# Fitting an antibody to the loop and helices of a MerR-type domain

An aspartate sits on a short loop between two strands of our target, the HTH merR-type domain of multidrug-efflux transporter 1 regulator from Bacillus subtilis. The starting binder, an antibody Fv, gathers several residues around it.

Target sequence: YYSIGEVSKLANVSIKALRYYDKIDLFKPAYVDPDTSYRYYTDSQLIHLDLIKSLKYIGTPLEEMKKAQDL

Starting design: VH: QVQLVQSGAEVKKPGASVKVSCKASGYTDVTNGIHWVRQAPGQGLEWMGYISLVTGTPKYNEKFRGKATMTSDTSASTAYMELSSLRSDDTAVYYCARLLKGKTYFAYWGQGTTVTVSS VL: DIVMTQSPSTLSASVGDRVTITCKASQDINDELAWYQQKPGKAPKLLISDADDLESGVPSRFSGSGSGTEFTLTISSLQPDDFATYFCQQHYTPLLTFGQGTKLEIK

Co-folded model of the target and the binder:
């Protein structure tokens, strides 16, 4: 598992963006600690996040980005 | 309505122990952990750790391991913190605090319990 | 541990003043910083989360800024109710740490 801070550094995505992606169901953590609310992500999710970043860079609408996360 | 209600002030002699309680009520969308934060007179805040109200498993700041023992009564939604081998520098206000789900900062605080250690 | 250092330790100001309090982290904490207000004999009250997100019910004269290692809390026009002690807290790691506090006093 990677913490939200580690994902933020590895993928060059702000923690605010990652929290927002969770809120709108675009990119959800694999595990959330029920005692502390800390978010954790898997290795395979980093690949998904790279896709989301690419789609966002070219201006993809939110609904199209959500479809892409199902790949 | 969210509430954390703590036990009353305590005056102790060096070498004694004290047990502070924190009763949680009226909560929706909160995390399972009850966190403990200490504030010595005229000083800042120090996070001591938390206890899970579901599993009963504590997590300690290493600074307080051996000084503080955190337990819970999950059926009463109550967390406890016992301080052992009290010294004068354990004199502080002890707060319990709780997070909302999805948040990693303290939205809810108990009123504080003053523990005074004096000879 | 992530060390949080506040400055100044004490700040004297008058009603209507613009004041700024600084918090510095010993490492990059992104935007994972909260600000609390504490009045004598009371528990801390959350003002700002995630560096710049104003908590509901907090007056708009409060604002936060910063990222990485350096953060500020600003009160744009000081009111009598604002004389208190202010703490920053990092929430980047589960091992939570607080700044030592800044006491805001009436001049």
């Amino acid at each position: 598992y990677y913490s939200i801070g580690e994902v933020s550094k590895l993928a060059n995505v702000s923690i605010k963006a990652l929290r927002y992606y969770d809120k709108i169901d675009l990119f959800k953590p694999a595990y959330v600690d029920p005692d502390t609310s800390y978010r954790y992500y898997t290795d395979s999710q980093l690949i998904h996040l790279d896709l989301i970043k690419s789609l966002k860079y070219i201006g993809t609408p939110l609904e199209e980005m959500k479809k892409a996360q199902d790949l | 309505q969210v509430q954390l209600v703590q036990s009353g002030a305590e005056v102790k002699k060096p070498g004694a122990s004290v047990k502070v309680s924190c009763k949680a009520s009226g909560y929706t969308d909160v995390t399972n952990g009850i966190h403990w934060v200490r504030q010595a007179p005229g000083q800042g805040l120090e996070w001591m750790g938390y206890i899970s109200l579901v599993t009963g498993t504590p997590k300690y700041n290493e600074k307080f391991r051996g000084k503080a023992t955190m337990t819970s009564d999950t059926s009463a939604s109550t967390a406890y913190m016992e301080l052992s081998s009290l010294r004068s520098d354990d004199t502080a206000v002890y707060y319990c605090a709780r997070l909302l789900k999805g948040k990693t900062y303290f939205a809810y605080w108990g009123q504080g319990t003053t523990v005074t250690v004096s000879s | 541990d992530i060390v949080m250092t506040q400055s100044p330790s004490t700040l004297s100001a008058s009603v209507g003043d613009r004041v700024t309090i600084t918090c510095k982290a010993s490492q990059d904490i992104n935007d994972e910083l909260a600000w609390y207000q504490q009045k004598p004999g009371k528990a801390p009250k959350l003002l700002i989360s995630d560096a710049d997100d104003l908590e509901s019910g907090v007056p708009s004269r409060f604002s936060g800024s910063g990222s990485g290692t350096e953060f500020t809390l600003t009160i744009s026009s000081l009111q009598p109710d604002d004389f208190a002690t202010y703490f920053c807290q990092q929430h980047y790691t589960p091992l939570l740490t607080f700044g030592q506090g800044t006491k805001l006093e009436i001049k």

That aspartate is target D35. The antibody's heavy chain (HC) covers its loop, while the light chain (LC) meets target Y38 and the helical residues I15, K16 and R19. Numbering runs sequentially along each chain, not by an antibody scheme.

All structures and binding effects here are inferred by computation rather than observed. Each mutant is compared with the parent, the best design so far.

## 1. HC N32G with LC N30Y and T93G

HC N32 lies against target P34 and D35, sharing a backbone hydrogen bond with P34. LC N30 touches target I15, and the LC T93 backbone bonds to target Y38. With these edits in place, predicted binding falls. The model finds no reliable placement for the mutant, so contacts cannot tell us which edit is responsible.

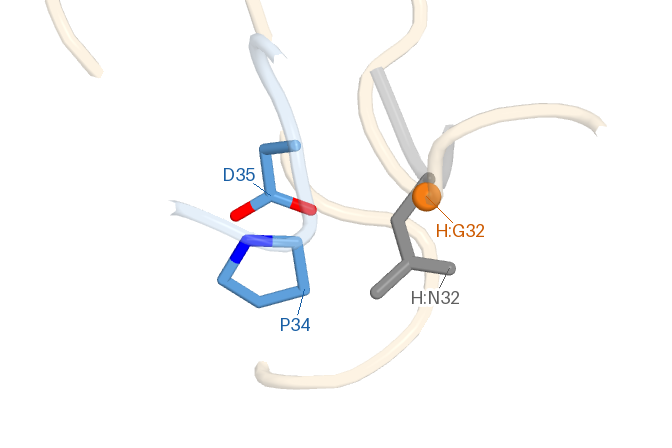
HC N32G beside target P34 and D35, with the old side chain in gray, the new in orange and the target in blue. Dashes in these pictures mark polar contacts in a single prediction; the discussion ignores those that don't recur across predictions.

## 2. HC G33A and L100E

Both old residues hydrogen-bond through their backbones, HC G33 to target D35 and HC L100 to target S37. The predicted direction for binding is slightly upward, and this mutant becomes the parent. The alanine rests against D35, while the glutamate only grazes S37. The added methyl group may improve the fit, though neither edit is tested alone.

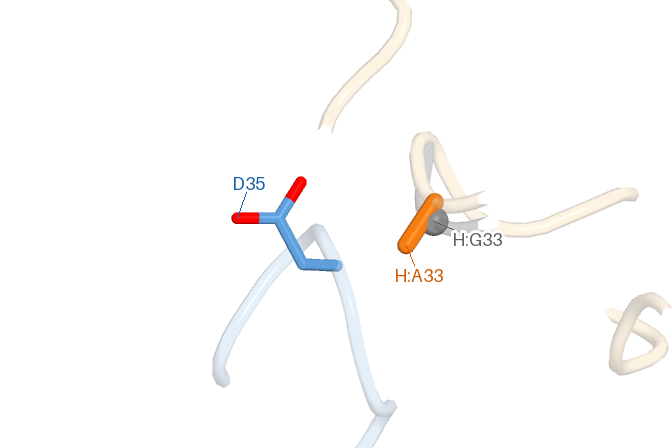
HC G33A beside target D35.

## 3. HC T31I and L99R

HC T31 hydrogen-bonds to the backbone of target D35, and HC L99 touches target T36. Together, the changes decrease predicted affinity.

The isoleucine touches target P34 and D35 without that hydrogen bond, and the arginine bonds to the T36 backbone. HC N32 also loses its hold on the loop, suggesting that the larger side chains disturb a close fit.

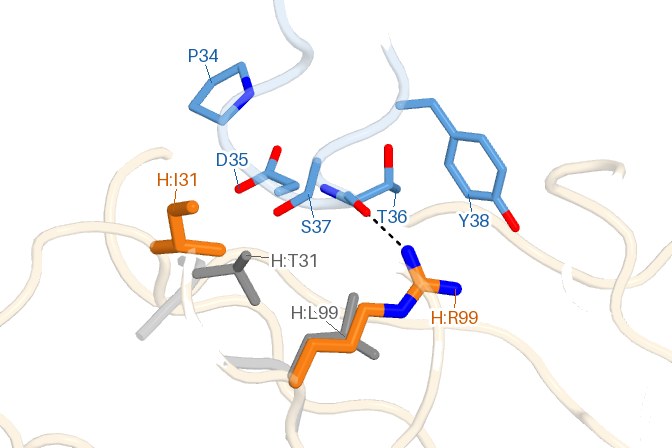
HC T31I and L99R along target P34 through Y38.

## 4. LC D50W and P94L

LC D50 forms a salt bridge with target R19, and LC P94 sits against target Y38. With both replaced, modelled binding weakens.

The tryptophan touches target I15 and R19, and the leucine reaches T36 and Y38. LC D28 also engages target K9, but these gains may not repay the missing R19 bridge and the loss of some HC contacts with the loop.

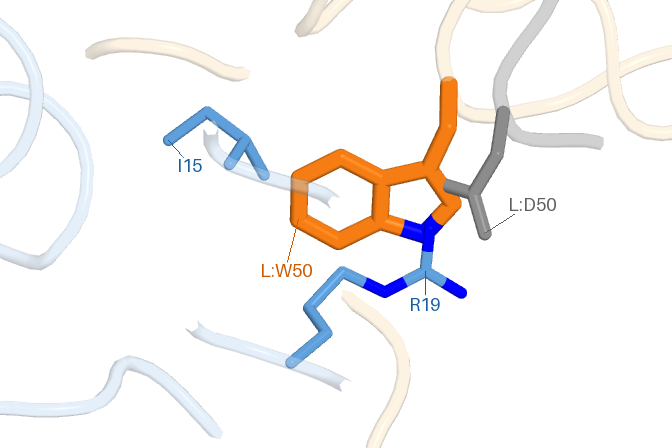
LC D50W beside target I15 and R19.

## 5. LC T93D

LC T93 hydrogen-bonds to target Y38 through its backbone. Predicted binding shows no clear shift, so the parent stays. Aspartate keeps the bond, probably because it needs no particular side chain. LC D31 loses its salt bridge to target K16 at no apparent cost.

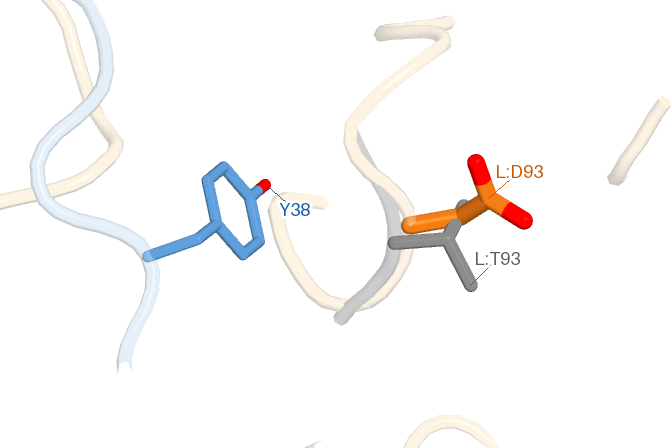
LC T93D beside target Y38.

## 6. HC T31F with LC N30L and T93H

HC T31 bonds to the backbone of target D35, LC N30 touches target I15, and LC T93 bonds to target Y38. The combination lowers expected affinity.

The leucine spreads across target G5, K9 and I15, and the histidine keeps the backbone bond, but the phenylalanine finds no lasting partner. As in mutant 3, removing the HC T31 hydroxyl is a plausible cost, although bonds to target S37 and R19 also disappear elsewhere.

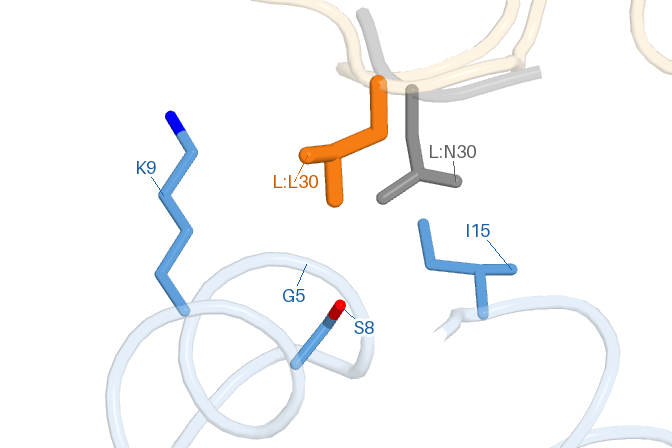
LC N30L among target G5, S8, K9 and I15.

## 7. HC F106L with LC N30D and E32Q

HC F106 has no stable contact with the target. LC N30 and E32 both touch target I15, and E32 forms a salt bridge with target R19. With these edits in place, computed binding stays about level, and the parent is kept.

The aspartate hydrogen-bonds to target S8 and the I15 backbone, while the glutamine trades the R19 salt bridge for a hydrogen bond. The leucine remains unengaged. Gains and losses may simply cancel.

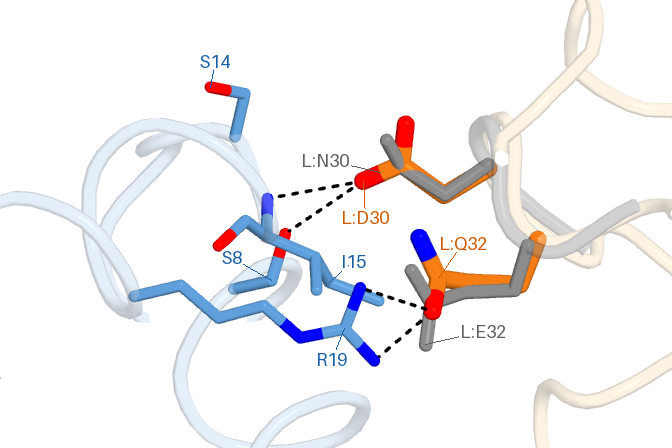
LC N30D and E32Q near target S8, S14, I15 and R19.

## 8. HC Y50N with LC P94I

HC Y50 lies against target D35 and T36, and LC P94 against target Y38. The prediction for binding points downward.

The asparagine hardly reaches T36, while the isoleucine touches both T36 and Y38. Losing the aromatic ring may leave the loop less supported. Losing the rigid proline, as mutant 4 also does, is another possible cause.

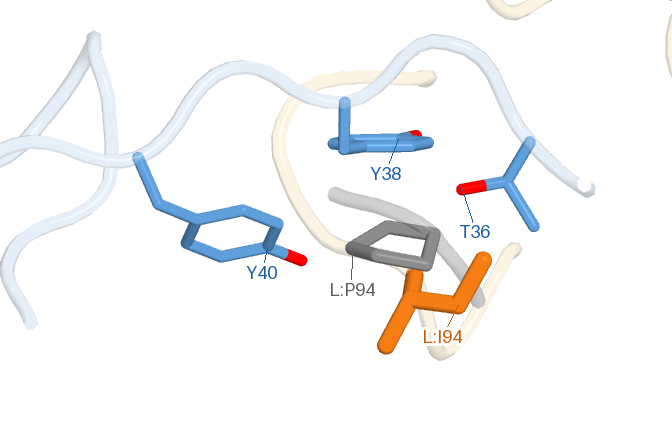
LC P94I near target T36, Y38 and Y40.

## 9. HC N32Y, A33K and S52H

These positions surround target D35: HC N32 and A33 touch it, and HC S52 hydrogen-bonds to it. The changes sharply decrease predicted affinity. No dependable bound structure emerges, so crowding by the larger side chains is a reasonable guess that contacts cannot confirm.

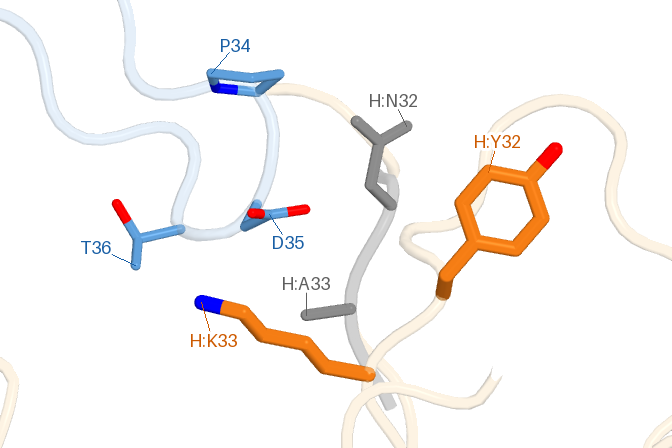
HC N32Y and A33K near target P34, D35 and T36.

## 10. HC L99H

HC L99, in the third heavy-chain binding loop, rests against target T36. With histidine in its place, predicted binding rises, and this mutant becomes the parent.

The histidine still touches T36, and its neighbours adjust. HC T31 now reaches T36 too, and HC N32 and the HC A33 backbone gain hydrogen bonds to target D35. Although HC Y50 and K103 give up some contact, the flat, polar ring seems to seat the loop better.

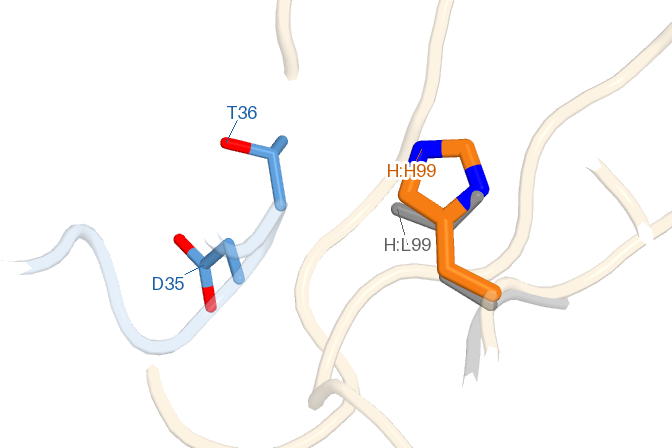
HC L99H beside target D35 and T36.

## 11. HC K103E with LC N30D

HC K103 only brushes target T36 and S37. In this parent, LC N30 bonds to target S8 and touches I15. Computed binding moves neither way appreciably, so the parent stays.

The aspartate adds a bond to the I15 backbone, and the glutamate forms a salt bridge with target R19. However, LC D31 and D50 lose their bridges to R19, so the arginine may merely be changing partners.

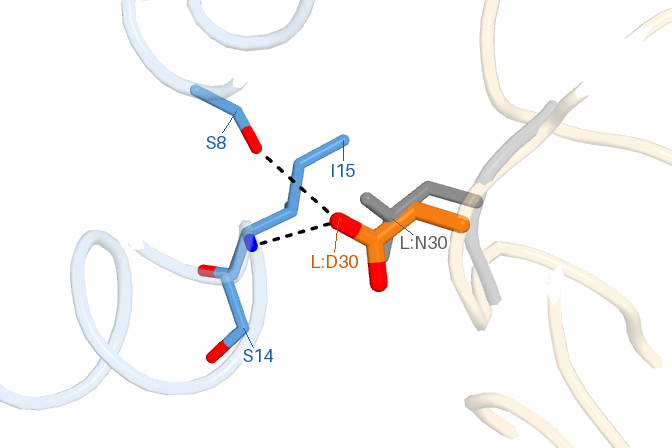
LC N30D near target S8, S14 and I15.

## 12. LC N30D, E32Q and L33V

LC N30 contacts target S8 and I15, LC E32 contacts target I15 and R19, and LC L33 has no lasting target partner. The changes slightly increase predicted affinity, and all are carried forward.

The aspartate again bonds to the I15 backbone, and the LC D28 backbone gains a bond to target K9. The glutamine keeps only I15, and the valine stays unengaged. The new bonds may help, but mutants 7 and 11 also carry LC N30D and stay level, so the credit belongs to the combination.

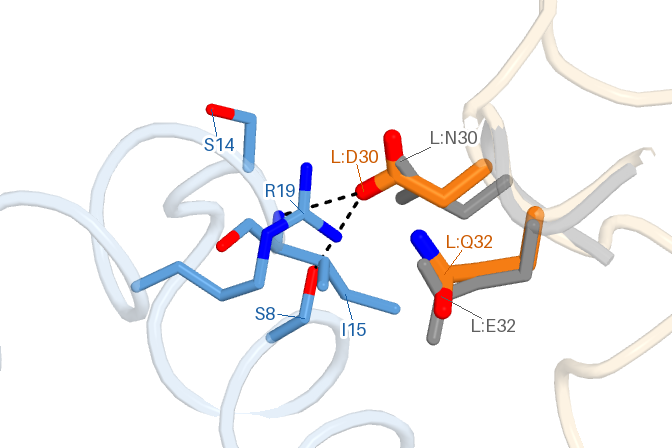
LC N30D and E32Q with target S8, S14, I15 and R19.

## 13. HC K103T

HC K103 makes glancing contact with target T36 and S37. With threonine there, expected binding stays about level, and the parent is kept. The new residue is just as peripheral, which suggests that this side chain contributes little.

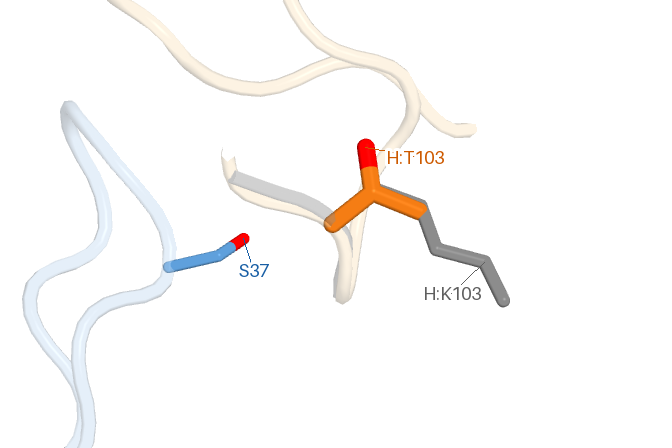
HC K103T beside target S37.

## 14. LC D31E

LC D31 forms salt bridges with both target K16 and R19. The predicted direction for binding is downward.

The glutamate touches K16 and bonds to its backbone, but makes neither bridge. Since the charge is unchanged, the extra methylene probably carries the carboxylate out of position.

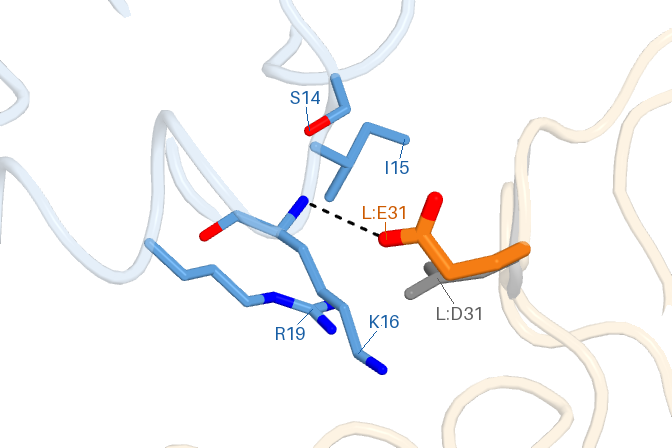
LC D31E near target S14, I15, K16 and R19.

## 15. HC S52K with LC T93F

HC S52 hydrogen-bonds to target D35, and the LC T93 backbone to target Y38. The pair of edits greatly decreases modelled affinity, and the complex cannot be placed with confidence.

Lysine might seem a natural partner for aspartate, but it may not fit where serine does. Mutant 9 also enlarges this serine and fares similarly, though neither mutant isolates the edit.

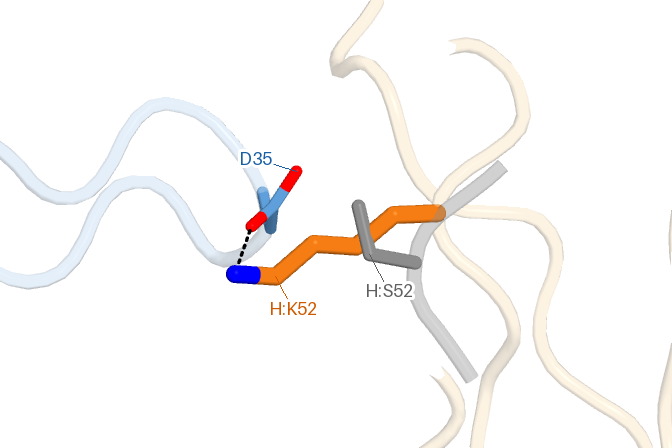
HC S52K beside target D35.

## 16. LC Y92D

LC Y92 touches target G5 and I15 and bonds to the G5 backbone. With this edit in place, predicted binding is about unchanged, and the parent stays. The aspartate forms a salt bridge with target K9 instead, which may offset the lost tyrosine contacts.

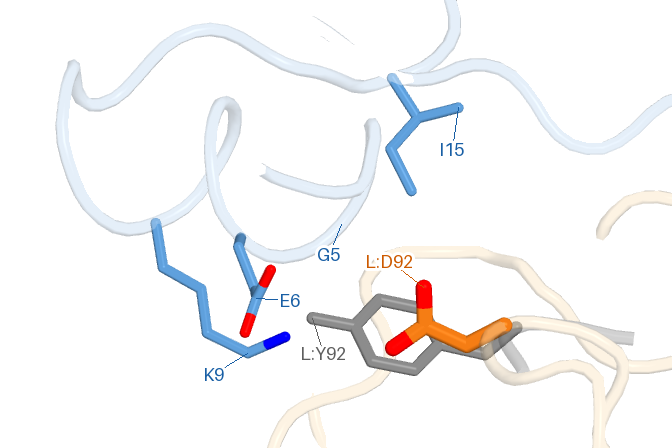
LC Y92D among target G5, E6, K9 and I15.

## The resulting design

The best design is mutant 12, which carries HC G33A, L99H and L100E with LC N30D, E32Q and L33V. It is predicted to bind far better than the start, with moderate confidence in the modelled interface.

Final design: VH: QVQLVQSGAEVKKPGASVKVSCKASGYTDVTNAIHWVRQAPGQGLEWMGYISLVTGTPKYNEKFRGKATMTSDTSASTAYMELSSLRSDDTAVYYCARHEKGKTYFAYWGQGTTVTVSS VL: DIVMTQSPSTLSASVGDRVTITCKASQDIDDQVAWYQQKPGKAPKLLISDADDLESGVPSRFSGSGSGTEFTLTISSLQPDDFATYFCQQHYTPLLTFGQGTKLEIK

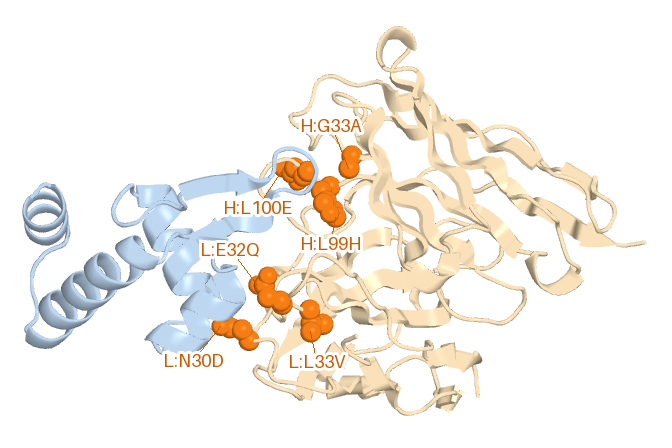
The final complex, with the target in pale blue, the binder in pale orange and side chains that differ from the start as orange spheres.

## What this target wants from a binder

Around target D35, the predictions favor compact residues that hydrogen-bond through side chain or backbone: HC T31, N32, A33 and S52. Against target T36, they favor histidine at HC 99, the only edit that improves predicted binding when tested alone, with HC Y50 retained beside it.

At target K16 and R19, the favored design keeps aspartates at LC 31, 50 and 52, and at LC 31 length appears to matter even when charge is preserved. LC D30, Q32 and Y92 surround target I15. Target Y38 is held by LC P94 and the backbones of LC H91 and T93, while HC 103 and LC 92 show some room for variation.

The predictions argue against bulky residues around D35 and against trading well-placed polar contacts for hydrophobic surface, although that evidence comes from combined edits. Overall, they favor a snug, hydrogen-bonded fit on the loop and short acidic side chains facing the basic helix.